Editing a minibinder against YdfH

The target is the putative HTH-type transcriptional regulator YdfH from Syntrophorhabdus sp. PtaU1.Bin058.

Target sequence: MNIAKYIAWYMVKHETTTALRFKAYTAIKEKLIYLEIKPGEKILETELAKALNVSRTPVREALLMLEHEKLVVCSDSLGFMVRRFSARDVEEYFALRNVIEDFVISLVVKNITEDELLILKNNINDGKKVVKEGDIHKIVRCESEFHDLLYKIAKSEVLFETISSLVDKFQIFRALALSVPGSPGNSLAQHKTIVDLIEKKDLKALKKVMRLHLEEARGKVARLPGLLL

Starting binder sequence: SLSFNALLIIRPILKELAQVSREYLKKIAEIQAKMAEVAGKDPEELKKLEEELMETLAEYAVQIRDFAEAIEFVIEFDKEQRQ

The two are predicted to dock like this:
Amino acid sequence: MNIAKYIAWYMVKHETTTALRFKAYTAIKEKLIYLEIKPGEKILETELAKALNVSRTPVREALLMLEHEKLVVCSDSLGFMVRRFSARDVEEYFALRNVIEDFVISLVVKNITEDELLILKNNINDGKKVVKEGDIHKIVRCESEFHDLLYKIAKSEVLFETISSLVDKFQIFRALALSVPGSPGNSLAQHKTIVDLIEKKDLKALKKVMRLHLEEARGKVARLPGLLL
Amino acid sequence: SLSFNALLIIRPILKELAQVSREYLKKIAEIQAKMAEVAGKDPEELKKLEEELMETLAEYAVQIRDFAEAIEFVIEFDKEQRQ
Repeated sequence: MNIAKYIAWYMVKHETTTALRFKAYTAIKEKLIYLEIKPGEKILETELAKALNVSRTPVREALLMLEHEKLVVCSDSLGFMVRRFSARDVEEYFALRNVIEDFVISLVVKNITEDELLILKNNINDGKKVVKEGDIHKIVRCESEFHDLLYKIAKSEVLFETISSLVDKFQIFRALALSVPGSPGNSLAQHKTIVDLIEKKDLKALKKVMRLHLEEARGKVARLPGLLL
Repeated sequence: SLSFNALLIIRPILKELAQVSREYLKKIAEIQAKMAEVAGKDPEELKKLEEELMETLAEYAVQIRDFAEAIEFVIEFDKEQRQ
């Protein structure tokens, strides 16, 4: 038998669970970090499997991955639920985010190129459009993209390895803060100021504005007691 | 280009692919060593090992495709979410 022909036949007949697990993982994680399923909500495996057109097995495997990443919790009696965050969790994650973002903007000022600065400016312009339109989902994605761009511009492998377990929590808190009326417009104005200061390479002022930006976000999340935490 | 979140998902996929590749290459080497031991001595066992090798190669090819499909999905999903 021709090996290549046998392999082609075998591949048509067989599917492994790995791609389906990562399909489920990616889609479910998106729902968590953009608050389509909120902290404390029960996760319905059968409904997710149907929506994703996969069996329950890859969904359960994906949820175990997300539990390991501290985004969901599992109980034998209750199944999977989206993790809740305590007031102490919020305080500690924002304190840690302040340290990380301070390091990130130092690298950004040092290493940013003209093309990368244009990308940041384009994000600000896109933000103006989506805030004017009032589409909260597009606003959250555009605001999240701003911070993702800063991480990429920092070009630090140590940062990439270090923040992998944290960045999803930062995103959840960003989405929570942006849900507060007036927050999107205010956040966008601060992002514009941050871009202007990056262009000027004014690191001292940039650190001050970034701290203010993060403290305002923390304050908004901290004022959501009992609803989401 | 890819979001930071997509990059964070793709890296574990590549780690798993590397692990699976090491496991299959080890299995292939073990089958080939057994084939060398019986070559010219036991034609029935050699044929059985040749069939096992062919199946092992096909299983490995499915794994490679599966990981490639997982990466492609993350890339396409990322593009869709940013539109």

All structures and binding outcomes here are computed predictions, not measurements.

The first step puts histidine in place of Glu16 in the binder's first helix and tyrosine in place of Arg65 in its second. With these edits, it is predicted to bind worse than the starting design, which remains the reference, the best design so far. Position 16 loses its salt bridge to target Arg21. Tyr65 rests against target Met11 and Thr16 but lacks arginine's hydrogen bonds to the target backbone. Either loss could be responsible.

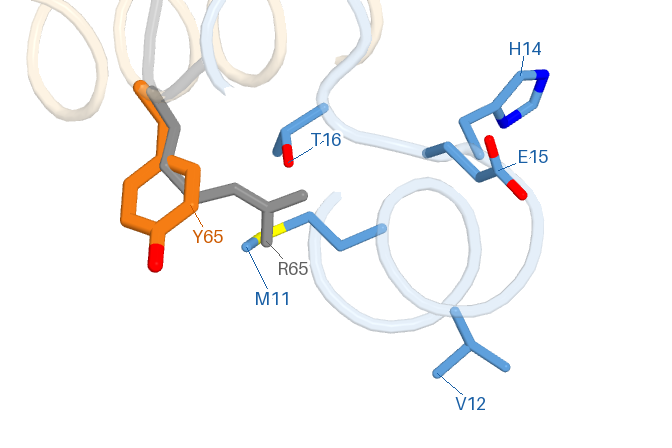
Tyrosine (orange) in place of Arg65 (gray), with target Met11, His14 and Thr16 (blue). These views use one predicted model apiece and draw its polar contacts as dashes; some don't hold up in repeat predictions, and the text doesn't count them.

Methionine in place of Leu7, in the first helix, renders the binder far less potent in the prediction. Leucine lies against target Phe160, but the edited binder cannot be placed reliably, so contacts cannot explain the drop. Leu7 stays.

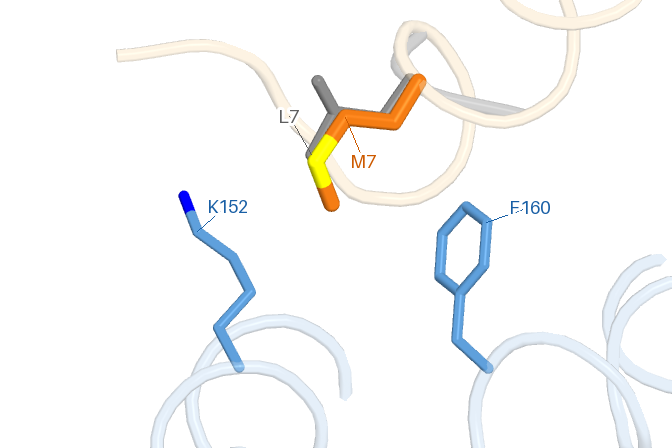
Methionine in place of Leu7, with target Lys152 and Phe160.

With valine in place of Ala58, in the second helix, the complex is likely far looser than the reference. Alanine nestles among target Tyr6, Ile7 and Tyr10. A branched side chain may fit poorly there, though no dependable structure shows this. The edit is dropped.

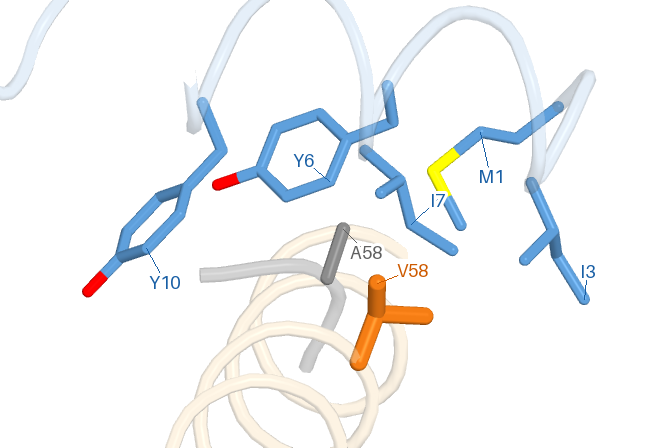
Valine in place of Ala58, with target Tyr6, Ile7 and Tyr10.

If the second helix takes on arginine in place of Glu55, engagement will likely be impaired. Both side chains only graze target Tyr6 and Tyr10, while binder Ile9 slips off target Thr26. These contacts give no clear cause, and Glu55 remains.

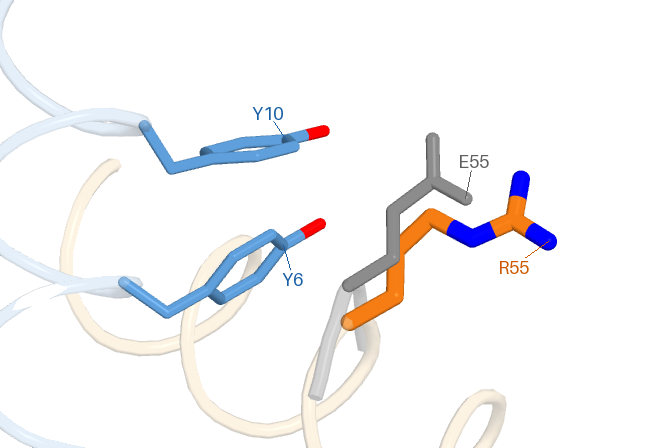
Arginine in place of Glu55, with target Tyr6 and Tyr10.

The next step brings tryptophan in place of Leu2, in the opening loop, and valine in place of Ala70, in the second helix, and predicted affinity falls. Position 2 keeps its backbone hydrogen bond to target Lys152. Val70 additionally reaches target Lys23, but binder Asp66 loses its hold on target Thr18, perhaps through crowding. Neither edit can be blamed alone, and neither is kept.

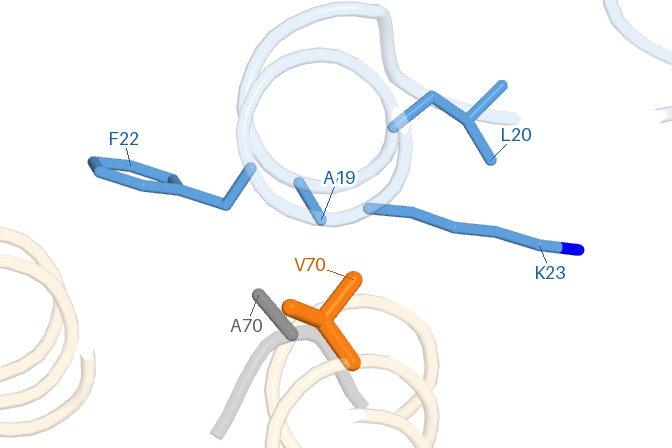
Valine in place of Ala70, with target Ala19, Phe22 and Lys23.

If tyrosine goes in place of Phe73, in the second helix, the binder is expected to bind about equally well. Either ring lies against target Lys23 and Thr26, and the added hydroxyl finds no hydrogen-bond partner on the target. The reference stands.

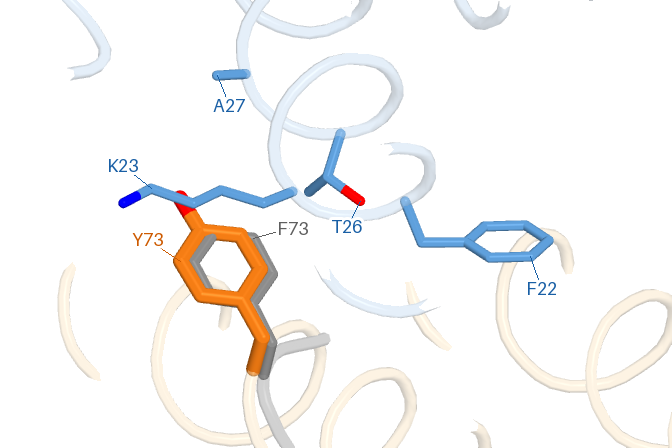
Tyrosine in place of Phe73, with target Phe22, Lys23, Thr26 and Ala27.

Arginine in place of Asn5, in the first helix, is predicted to render the binder more potent. Asparagine only skims the target, whereas the long, positive arginine lies along target Val167 and forms salt bridges with Asp148 and Asp168. These attractions apparently outweigh repulsion from nearby target Arg174. This design becomes the reference.

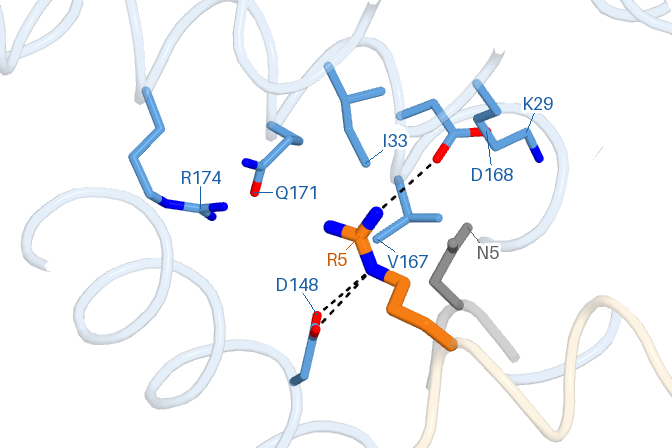
Arginine in place of Asn5, with target Asp148, Val167, Asp168 and Arg174.

With both methionine in place of Leu7 and tyrosine in place of Phe73, the complex is likely tighter than the new reference. Met7 still touches target Phe160, and Tyr73 target Lys23 and Thr26. Binder Glu16 gains contact with target Phe22, while binder Met54 and Ala58 lose some packing, so the contacts do not readily explain the gain. Neither edit helped alone before Arg5 arrived, which suggests that their effects depend on the surrounding sequence. Both are carried forward.

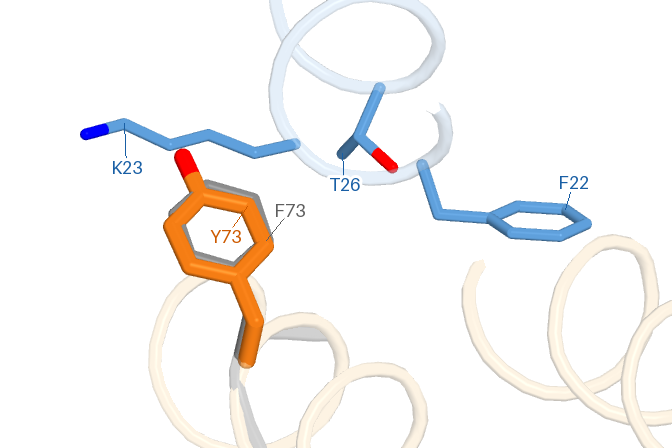
Tyrosine in place of Phe73, with target Phe22, Lys23 and Thr26.

If the first helix takes on tyrosine in place of Phe4 and leucine in place of Ile13, engagement will likely be impaired. Leu13 keeps the contact with target Phe22. Tyr4 stays among target Tyr151, Lys152, Phe160 and Ile163 but leaves Asp148. A hydroxyl may be unwelcome in this largely nonpolar patch, although leucine's different shape could also matter. Both edits are discarded.

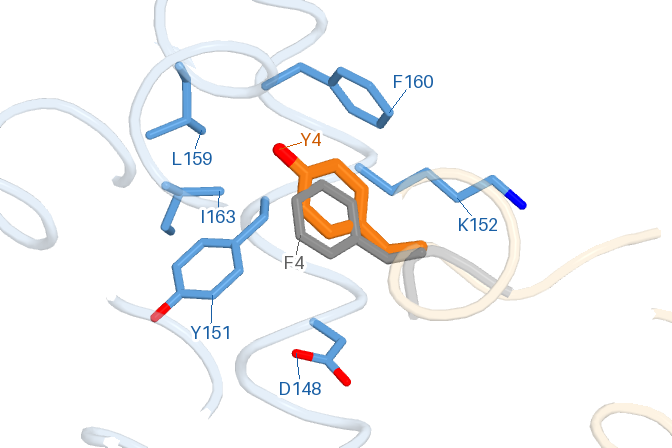
Tyrosine in place of Phe4, with target Asp148, Tyr151, Lys152, Phe160 and Ile163.

The binder next receives tyrosine in place of Phe77, late in the second helix, and its computed affinity falls. The ring still meets target Thr26 and Glu30, and even adds a hydrogen bond to Glu30. That bond may not repay the cost of stripping water from the polar groups. Phe77 stays.

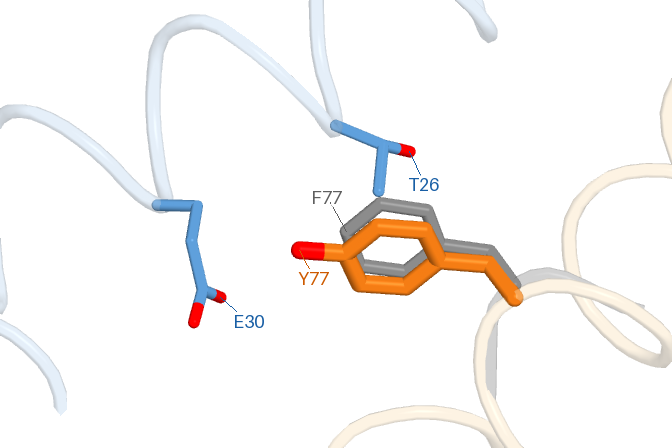
Tyrosine in place of Phe77, with target Thr26 and Glu30.

If tyrosine goes in place of Glu16, the binder is predicted to bind far worse. Glutamate pairs with target Arg21 and touches Phe22, whereas tyrosine makes no lasting contact. Histidine lost the same salt bridge earlier, so the negative charge probably matters. The reference keeps Glu16.

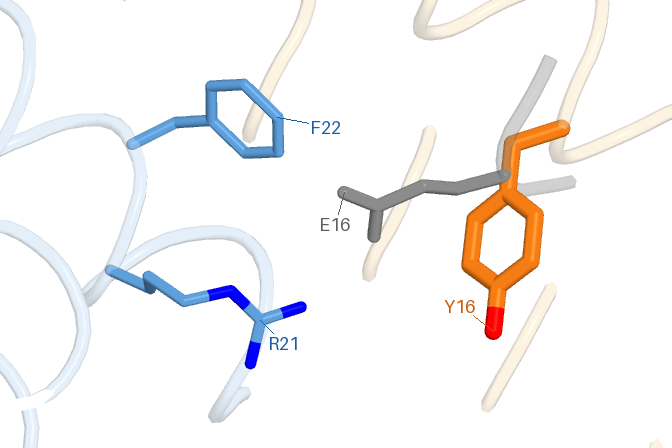
Tyrosine in place of Glu16, with target Arg21 and Phe22.

Asparagine in place of Arg5, together with isoleucine in place of Asp66 in the second helix, is expected to render the binder far less potent. No trustworthy bound arrangement emerges. Asparagine cannot make arginine's salt bridges, nor can isoleucine reproduce aspartate's hydrogen bonds to target Thr18 and Ala19, so both edits may contribute. The pair is dropped.

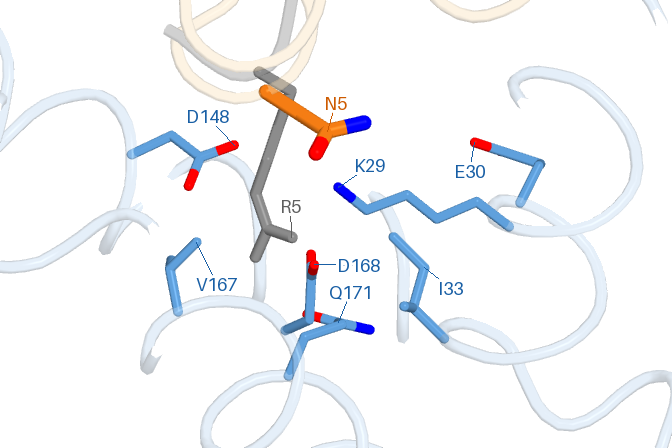
Asparagine in place of Arg5, with target Asp148, Val167, Asp168 and Gln171.

With isoleucine in place of Asp66 and glycine in place of Ala70, the complex is likely much looser than the reference. Ile66 touches target His14, Glu15 and Thr18 but offers no hydrogen bonds. Gly70 gives up alanine's packing against target Thr18, Ala19 and Phe22, and may also destabilize the helix. The effects cannot be separated, and the reference is unchanged.

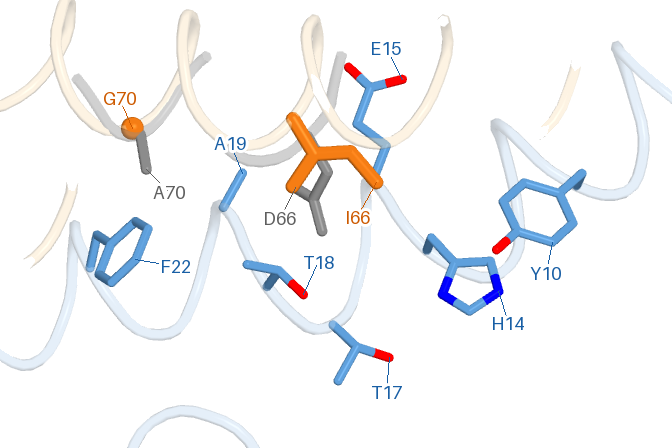
Isoleucine in place of Asp66 and glycine in place of Ala70, with target His14, Glu15, Thr18, Ala19 and Phe22.

If the binder takes on tyrosine in place of Ala58 and asparagine in place of Asp66, engagement will likely be severely impaired. Position 58 trades target Tyr6 for Ile7, and Asn66 merely brushes target Thr18 and Ala19. Backbone NH groups near the start of a helix often favor a negative partner, which could explain why even asparagine substitutes poorly. The bulky Tyr58 may share the blame, and neither edit is kept.

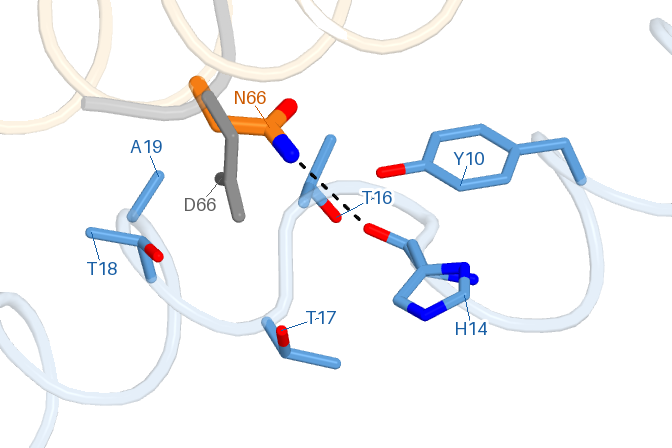
Asparagine in place of Asp66, with target Thr17, Thr18 and Ala19.

The first helix is then given lysine in place of Pro12, and modelled affinity rises. Proline has no persistent target contact. Lysine lays its hydrocarbon stretch against target Phe22 and Tyr25 and forms a salt bridge with target Glu69. Removing proline may also steady the helix. This becomes the reference.

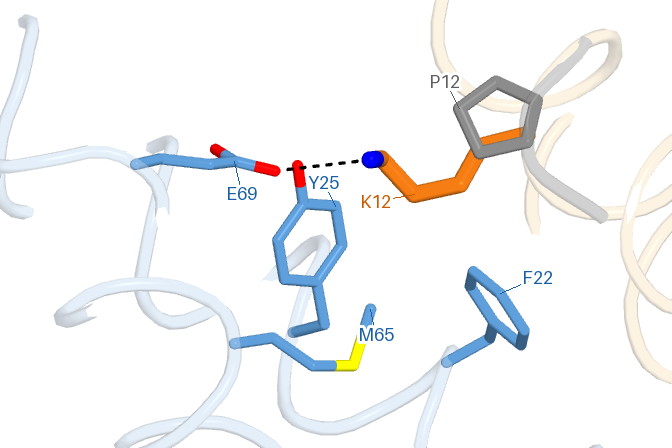
Lysine in place of Pro12, with target Phe22, Tyr25 and Glu69.

If arginine goes in place of Lys12, the binder is predicted to bind about equally well. It keeps the contact with target Phe22 and the salt bridge to target Glu69, exchanging packing against Tyr25 for a hydrogen bond. Either long, positive side chain seems to serve, and Lys12 stays.

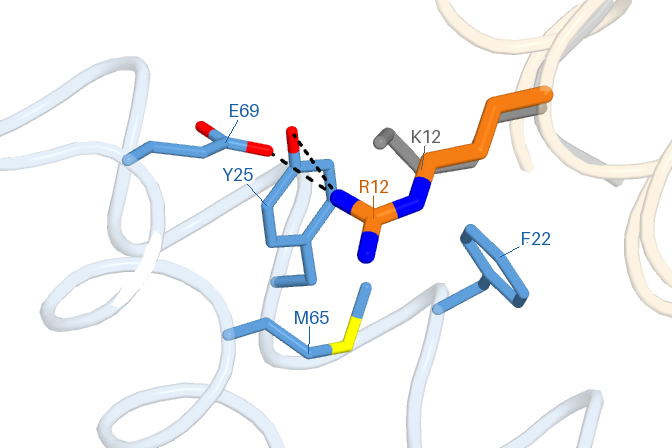
Arginine in place of Lys12, with target Phe22, Tyr25 and Glu69.

The best design overall carries Arg5, Met7, Lys12 and Tyr73. Its interface is confidently modelled, and it is predicted to bind far better than the starting design.

Final binder sequence: SLSFRAMLIIRKILKELAQVSREYLKKIAEIQAKMAEVAGKDPEELKKLEEELMETLAEYAVQIRDFAEAIEYVIEFDKEQRQ

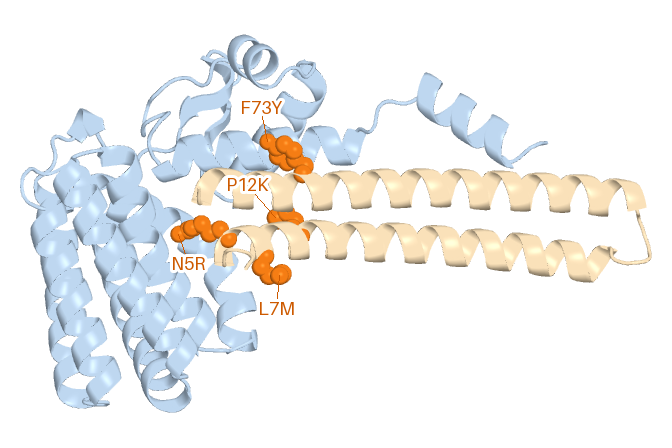
The final complex, with the target pale blue, the binder pale orange and side chains that differ from the start as orange spheres.

The predictions favor a binder whose first helix complements the target's charges: arginine at position 5 for target Asp148 and Asp168, lysine or arginine at 12 for target Glu69, and glutamate at 16 for target Arg21. They also favor aspartate at 66 against the backbone of target Thr18 and Ala19, although that position was only edited alongside others.

Around these polar contacts, the favored binder sets nonpolar Phe4, Met7 and Leu8 against target Phe160, aromatic Tyr73 and Phe77 against target Thr26, and small alanines at 58 and 70. Met7 and Tyr73 are favored only as a pair, with Arg5 present. The predictions discourage removing the matched charges, reversing the charge at 55, enlarging position 58 or adding a hydroxyl at 77. Less certainly, since those edits came in pairs, they also discourage a hydroxyl at 4 and valine or glycine at 70.